# Fitting an antibody to an acidic face of a ferritin-like protein

An acidic surface poses a chemical problem: its carboxylates are well solvated, and a binder that covers them must replace the displaced water with hydrogen bonds or opposite charges. This site, on a ferritin-like protein from the Terrabacteria group, combines acidic helices with an exposed phenylalanine. All structures here are modelled, so every effect on binding is a prediction, not a measurement.

Target: MKLEKEFNEYLADMAVLSIKISNLHWNVVGKNFLAVHKYTEAEYEKAQERMDEVAELIRMFGLVPASTMAEYLQLAHVKEVPSKQYTCAEVLDTLLSDLELVRKTATDLRNAADEEGWFSTVDLLEDHVNDYNKQIWMIKAMLTE

Starting antibody Fv: VH: QVQLQQSRAELARPGASVKMSCKASGYTFTFSYMQWVKQRPGQALEWIGYIEPEDGKTKNNQKFKDKATLTADKSSSTAYMQLSSLTSDDSAVYYCARGSGALNYWGQGTTLTVSS VL: DIVLTQSPAILSVTPGDSVSLSCRASQSIGDNLHWYQQRSHESPRLLITYATKLASGIPSRFSGNGSGTDFTLNINSVETEDFGMYFCQQRRNKIWTFGGGTKLEIK

Modelled complex:
Amino acid sequence: MKLEKEFNEYLADMAVLSIKISNLHWNVVGKNFLAVHKYTEAEYEKAQERMDEVAELIRMFGLVPASTMAEYLQLAHVKEVPSKQYTCAEVLDTLLSDLELVRKTATDLRNAADEEGWFSTVDLLEDHVNDYNKQIWMIKAMLTE
Amino acid sequence: QVQLQQSRAELARPGASVKMSCKASGYTFTFSYMQWVKQRPGQALEWIGYIEPEDGKTKNNQKFKDKATLTADKSSSTAYMQLSSLTSDDSAVYYCARGSGALNYWGQGTTLTVSS
Amino acid sequence: DIVLTQSPAILSVTPGDSVSLSCRASQSIGDNLHWYQQRSHESPRLLITYATKLASGIPSRFSGNGSGTDFTLNINSVETEDFGMYFCQQRRNKIWTFGGGTKLEIK
Repeated sequence: MKLEKEFNEYLADMAVLSIKISNLHWNVVGKNFLAVHKYTEAEYEKAQERMDEVAELIRMFGLVPASTMAEYLQLAHVKEVPSKQYTCAEVLDTLLSDLELVRKTATDLRNAADEEGWFSTVDLLEDHVNDYNKQIWMIKAMLTE
Repeated sequence: QVQLQQSRAELARPGASVKMSCKASGYTFTFSYMQWVKQRPGQALEWIGYIEPEDGKTKNNQKFKDKATLTADKSSSTAYMQLSSLTSDDSAVYYCARGSGALNYWGQGTTLTVSS
Repeated sequence: DIVLTQSPAILSVTPGDSVSLSCRASQSIGDNLHWYQQRSHESPRLLITYATKLASGIPSRFSGNGSGTDFTLNINSVETEDFGMYFCQQRRNKIWTFGGGTKLEIK
């Protein structure tokens, strides 16, 4: 399968991101705690959903996806952050950077899948990009003032 | 290498039907839409529709829904378009093309001439 | 339905000139715009995907920009092989539409 490595890297990003957002969700403090805590809950659930969708896509090509934490840590471009307290602004800034990174990855994969003609893969990745755009907009709005 | 080989030019009378073919090679036929596009001499490209070769699902431009019937044969990696109730307005070059967003591979075209 | 309007209809230039071709969408299509070249008696050839990405095998003198509703194809230093028709295309909501085309001809 063309792009097997790239799809496994994107899968790994979703896996690492799901835990990273959980860290931010558990450890956020500050005046806007309830809003950011609720928002990050929605965000790690989305990362889990995307992880499943990408892994199943790899399965539908007849391949075995990367399926271990060790593989995910090796493959991912999303970087973990320490287990510690984070302000609401720190959480939102960190998540914004990560969402911008994975949006670019998903967009590049959409373009590559389109070059191969894989219409269902293009559809999935465009859904991901549309969701990232909404998430980024919401974070930027929350960071204003 | 991706190739789309279309059938020979057709000459038909008004009211007849024709069926033209597009044989695909160099990629997994069932993973991609097969698109059909019309071009009259000196005019713009006009989208006819696509077929999903795996299950035969189609989507047509509403202008062509009663004109063009799209089918595919997975075993031969060949897509077909039948044009019915031909008129002089159907005289054109018809292309097949592969693509889900951009149309990155095109057949050489099949010229249809409808003359009384 | 989304209408793509190309301008100008005809563009007359001398080889070596740099030109810009316009495509305007009737509503926002994000980056979902593709550009094609069609020489006389040939099939269309994909030049640009998703507004800005150069298709495989296309010379770097071609470039695209824009998003939303306003898109531009640029040809830096037109070569004699570049004369012909240029079309834009979009497929939002799985409905493919093409612009009316711009003819690039020798002055």

Numbering is sequential along each chain. Antibody residues are marked HC (heavy chain) or LC (light chain), and unmarked residues belong to the target.

Initially, HC Y33, HC E52 and HC S100 surround F119, while the CDR-H3 loop hydrogen-bonds to D114 and the backbone of E115 and E116. The light chain forms salt bridges with R110, D123 and E126. Each trial modifies the working design, the best so far.

## The F119 patch and neighbouring D114

Trial 1 combines HC Y33→F + HC G101→F. The tyrosine rests against F119, and the glycine backbone hydrogen-bonds to D114. The variant ranks far lower. No reliable binding arrangement emerges; crowding near D114 is plausible, but neither substitution is tested alone.

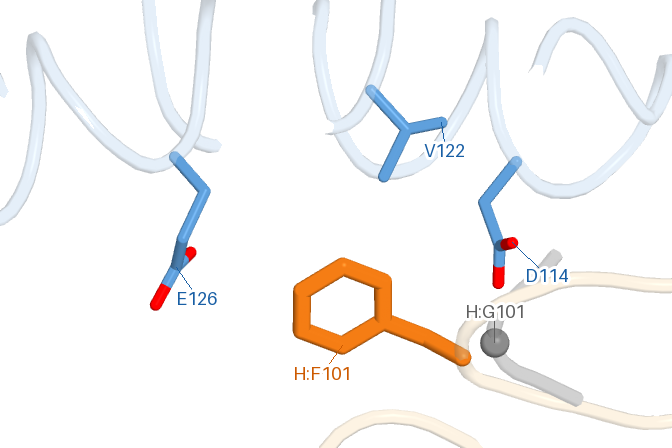
HC G101→F beside D114, V122 and E126, with the old residue gray, the new side chain orange and target residues blue. Only one of the repeated predictions is pictured each time, with dashes for its possible hydrogen bonds; some don't hold up in repeat predictions, and the text doesn't count them.

Trial 2 makes HC Y33→S, removing a ring that contacts F119. Predicted affinity is lower. Serine still touches F119, HC Y50 joins it, and the light chain gains bonds to D123 and E126, so the contacts do not explain the decline.

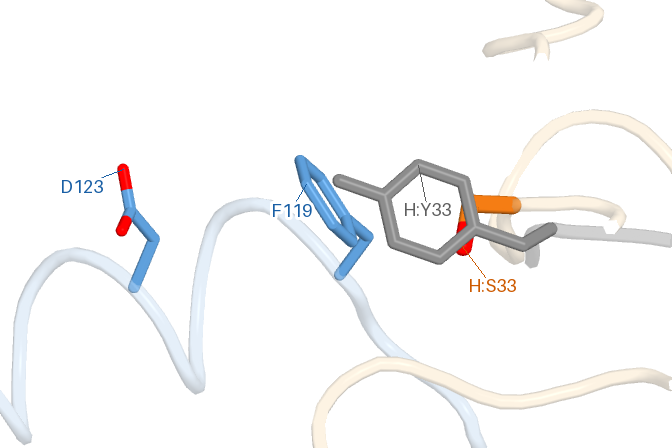
HC Y33→S with F119 and D123.

Trial 3 pairs HC G101→S + LC S56→R. The glycine bonds to D114 through its backbone, while the light-chain serine only grazes E115. Computed binding goes up, and both substitutions enter the working design. HC S101 keeps the backbone bond, LC R56 forms a salt bridge with E115 despite lying near positive K2, and LC R91 adds one with D123. Better charge pairing may account for the gain, although the substitutions cannot be credited separately.

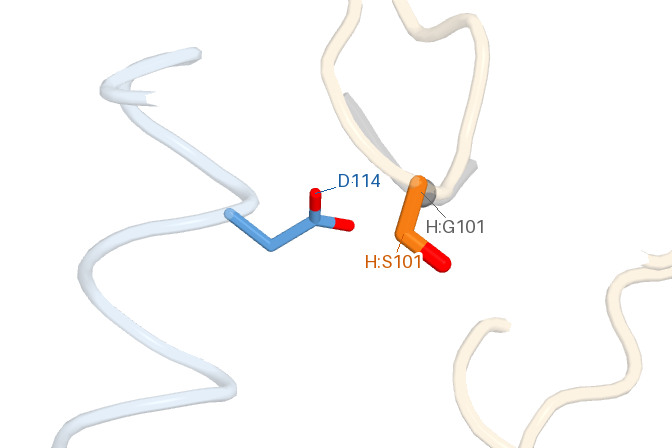
HC G101→S next to D114.

In trial 4, HC S100→G removes a side chain that hydrogen-bonds to D114 and lies against F119. The modelled interface deteriorates sharply. Glycine makes only glancing contacts, and HC E52 leaves F119, although LC R91 and LC K94 now reach that ring. In these surroundings, the serine's contacts appear hard to replace.

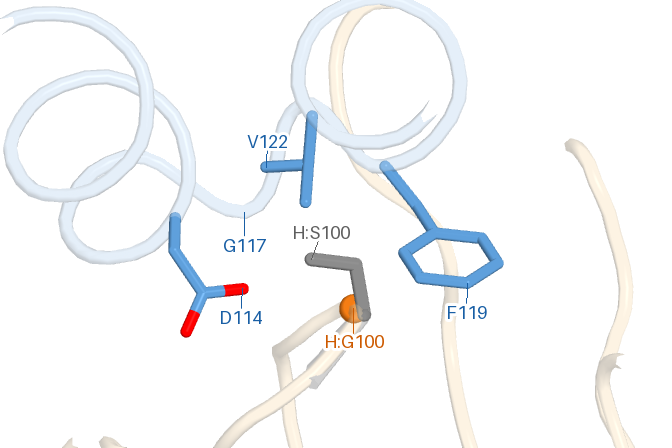
HC S100→G among D114, G117, F119 and V122.

Trial 5 introduces HC S101→E + LC R91→F. The serine backbone bonds to D114, and the arginine pairs with D123 and E126. By the model, this variant is far less likely to bind, and it cannot be placed with confidence. Adding a negative charge while removing a positive one probably suits this acidic surface poorly.

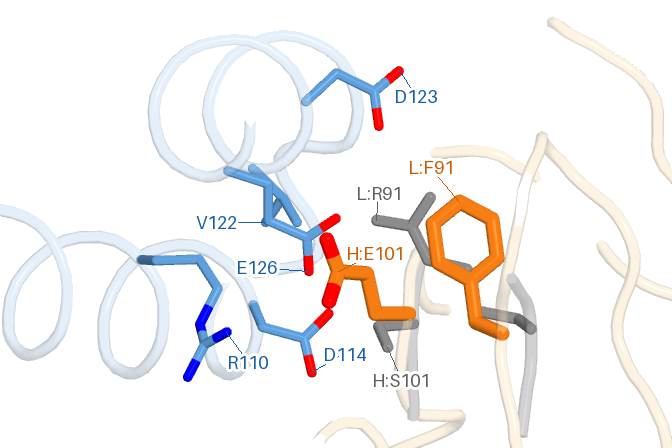
HC S101→E + LC R91→F, laid onto the earlier design's pose near R110, D114, V122, D123 and E126.

Trial 6 tests HC Y33→L, exchanging the aromatic partner of F119 for an aliphatic one. Predicted affinity is essentially unchanged, and the working design keeps tyrosine. Leucine also contacts F119, suggesting that this contact does not require a ring.

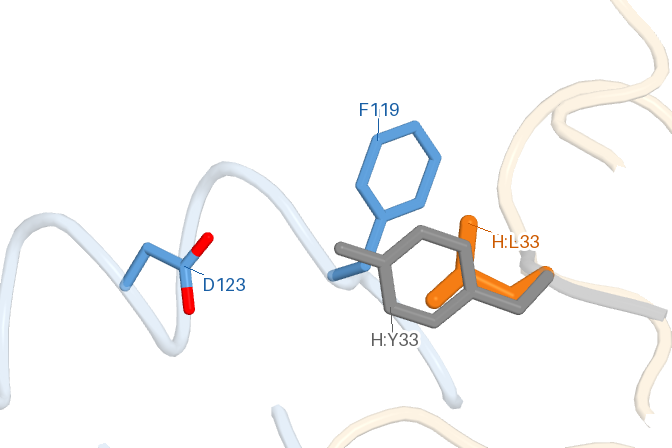
HC Y33→L near F119 and D123.

Trial 7 applies HC S101→I where the serine backbone bonds to D114. Computed binding goes down. Isoleucine preserves that bond and presses against D114 and V122, but LC D31 loses its salt bridge with R110 and LC K53 loses contact with N111. The branched side chain may gain local packing by displacing the light chain.

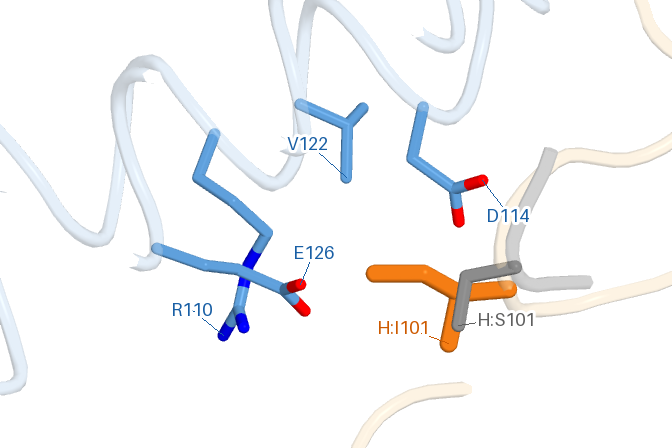
HC S101→I with R110, D114, V122 and E126.

## CDR-H1 and the acidic helix

Trial 8 combines HC Y33→M + LC R91→Y, replacing a neighbour of F119 and the charged partner of D123 and E126. The design ranks far lower. Both new residues meet F119, but the arginine's salt bridges vanish, as does the one between LC K94 and D123. Since leucine is tolerated at HC 33, the lost charge is the likelier cause, though it is not isolated.

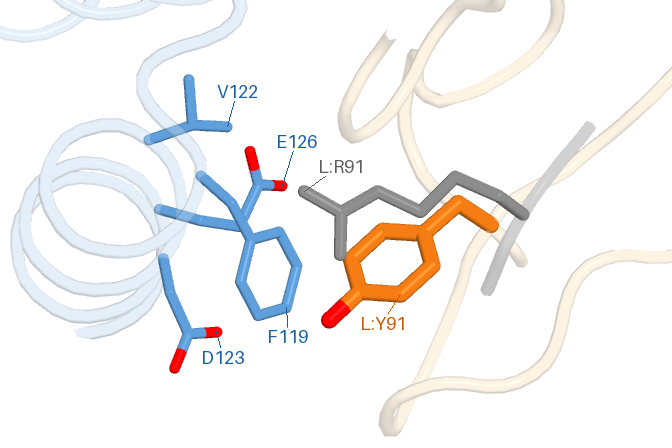
LC R91→Y beside F119, V122, D123 and E126.

Trial 9 makes HC F31→K + HC Y33→S. The phenylalanine lies against F61 and W118, and the tyrosine against F119. The modelled interface improves, and both substitutions are carried forward. Lysine only brushes the target, but HC S33 and HC Y50 contact F119, while HC S101 and LC N32 gain hydrogen bonds to E126. The smaller residue at HC 33 may let the antibody settle differently. That same serine ranks lower in trial 2, so its effect seems to depend on the lysine, the trial 3 substitutions, or both.

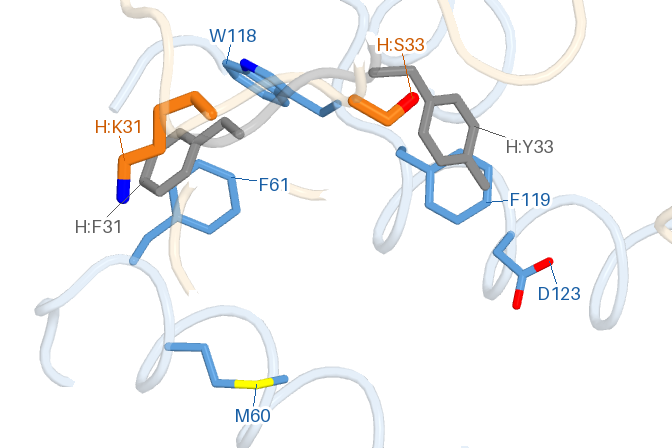
HC F31→K + HC Y33→S with M60, F61, W118, F119 and D123.

In trial 10, HC S101→N replaces a serine that now bonds to both D114 and E126. Computed binding holds about level, and serine stays. Asparagine keeps a bond to E126 and touches V122, but the backbone bond to D114 is lost, and LC N32 and LC Y50 release E126. New contacts, including a bond from HC S100 to the F119 backbone, may offset those losses.

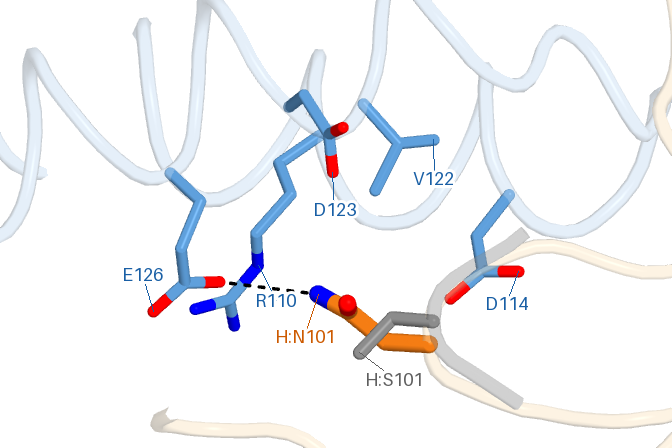
HC S101→N among R110, D114, V122, D123 and E126.

Trial 11 places HC S33→W at the serine's contact with F119. Predicted affinity is much lower. Tryptophan touches F119, but HC Y50 no longer does, HC S100 leaves V122, and HC S101 loses its bond to E126. The large indole probably holds its neighbours away from the target.

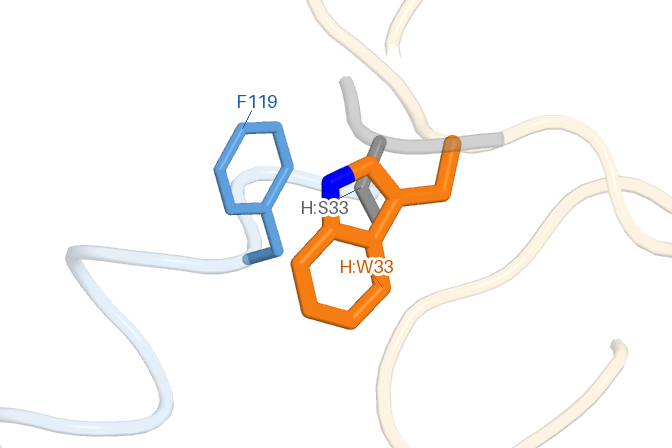
HC S33→W next to F119.

## CDR-H3 and the light-chain flank

Trial 12 joins HC A102→V + HC N104→Y. The alanine backbone bonds to D114, and the asparagine bonds to the backbone of E115. Computed binding goes down steeply. Valine retains the D114 bond, while tyrosine lies against D114 and E115 and bonds to the N111 backbone. However, HC S32 loses its bond to G117, HC S101 its bond to E126, and HC E52 its contact with F119. The combined bulk seems to disturb the wider fit.

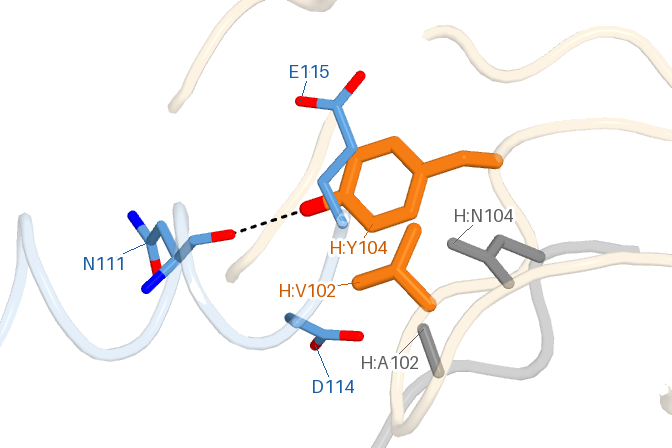
HC A102→V + HC N104→Y near N111, D114 and E115.

Trial 13 makes HC S100→G in the current working design, where the serine bonds to D114 and contacts F119 and V122. The variant ranks higher and becomes the working design. Glycine merely skims the target, and LC Y50 regains contact with N111, which hardly explains the reversal from trial 4. The two backgrounds differ only at HC 31 and HC 33, so the altered CDR-H1 may favor a smaller or more flexible residue here.

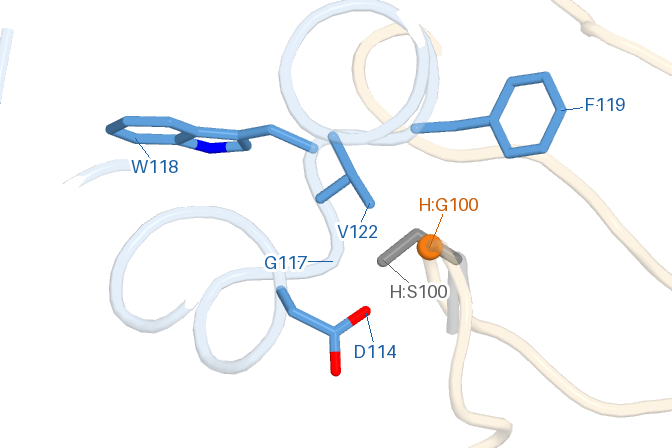
HC S100→G with D114, G117, W118, F119 and V122.

Trial 14 introduces LC D31→W + LC R56→S, replacing residues that form salt bridges with R110 and E115, respectively. The modelled interface deteriorates greatly. Tryptophan scarcely reaches N133, serine has no lasting contact, and HC K31 loses its backbone bond to F119. The missing salt bridges are the likely cause, though their individual costs are unknown.

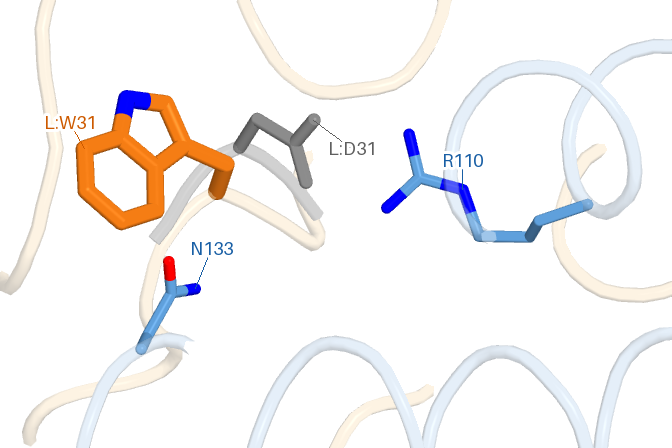
LC D31→W beside R110 and N133.

In trial 15, HC G100→D adds a carboxylate where glycine lightly touches D114, G117, F119 and V122. The model finds this variant much less likely to bind. Aspartate contacts F119 but sits close to D114 and D123, and other heavy-chain contacts with F119 and E126 disappear. Repulsion between like charges is a reasonable explanation.

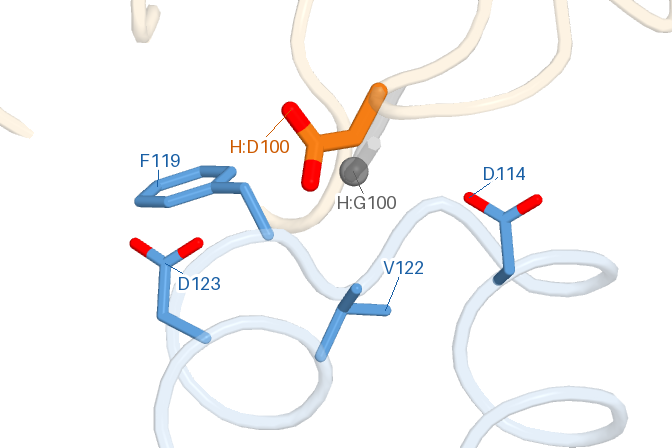
HC G100→D among D114, F119, V122 and D123.

Trial 16 combines HC S32→W + HC S101→K. The first serine bonds to the G117 backbone, and the second to D114 and E126. The pair ranks far lower, with no dependable placement on the target. Although lysine complements the nearby acids in charge, either new side chain may be too large.

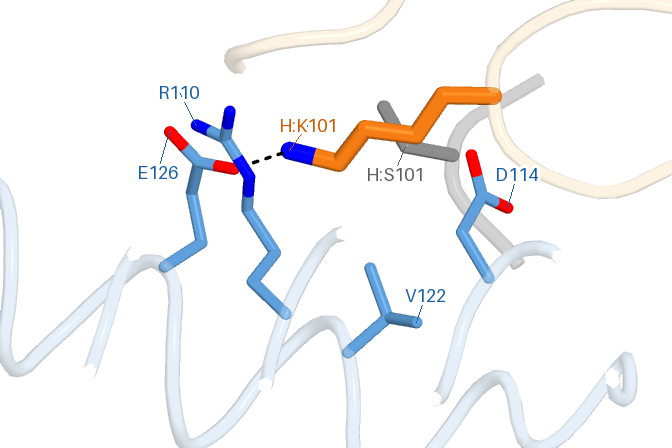
HC S101→K near R110, D114, V122 and E126.

Trial 17 pairs HC S101→N + LC R91→K. The serine bonds to D114 and E126, while the arginine bridges D123 and E126. Predicted affinity is far lower. Asparagine keeps both bonds, but lysine reaches only D123; LC Y50 also loses E126, and LC K53 its salt bridge with E115. Asparagine is neutral in trial 10, which points toward the loss of arginine's broad guanidinium group, although HC 100 has changed since that trial.

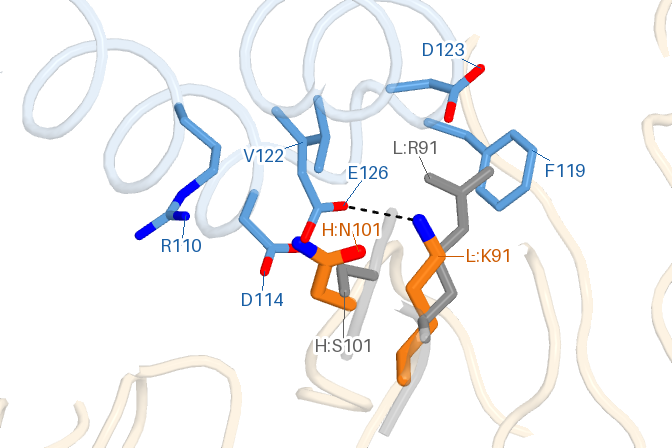
HC S101→N + LC R91→K with R110, D114, F119, V122, D123 and E126.

## The whole interface

The best design comes from trial 13 and ranks far higher than the start, with a confidently predicted interface. It carries HC F31→K + HC Y33→S + HC S100→G + HC G101→S + LC S56→R.

Final antibody Fv: VH: QVQLQQSRAELARPGASVKMSCKASGYTFTKSSMQWVKQRPGQALEWIGYIEPEDGKTKNNQKFKDKATLTADKSSSTAYMQLSSLTSDDSAVYYCARGGSALNYWGQGTTLTVSS VL: DIVLTQSPAILSVTPGDSVSLSCRASQSIGDNLHWYQQRSHESPRLLITYATKLARGIPSRFSGNGSGTDFTLNINSVETEDFGMYFCQQRRNKIWTFGGGTKLEIK

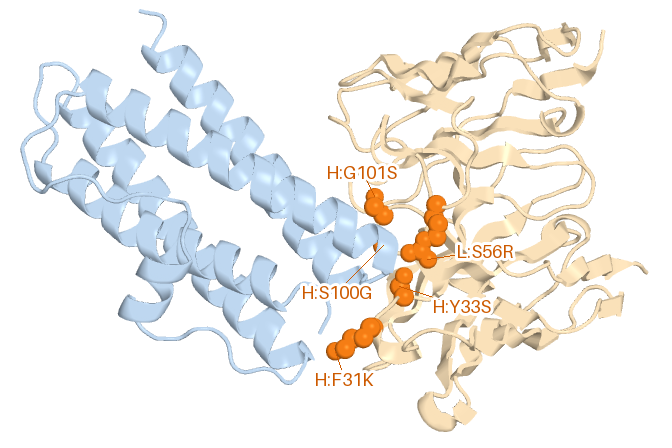
The final complex, with the target pale blue, the binder pale orange and side chains that differ from the start as orange spheres.

The predictions favor a light chain that matches the target's charges. Arginine at LC 91 spans D123 and E126, LC K94 meets D123 and D127, and LC K53 and LC R56 pair with E115. Opposite the basic R110 sits an acid, LC D31.

In the heavy chain, they favor a compact CDR-H3. HC S101 and HC A102 offer backbone bonds to D114, the serine also reaches E126, and HC R98, HC N104 and HC S32 hold the target backbone from E115 to G117. Packing around F119 is shared among HC S33, HC Y50, HC E52 and LC W96. Serine at HC 33 and glycine at HC 100 are favored only in context, since each also ranks lower in an earlier background.

The models argue against acids at HC 100 or HC 101, tryptophan at HC 33, bulky additions to CDR-H3 and removal of the light-chain salt bridges, although several of these cautions rest on paired substitutions. Overall, they favor small residues near D114, shared packing around F119 and complementary charges along the helices.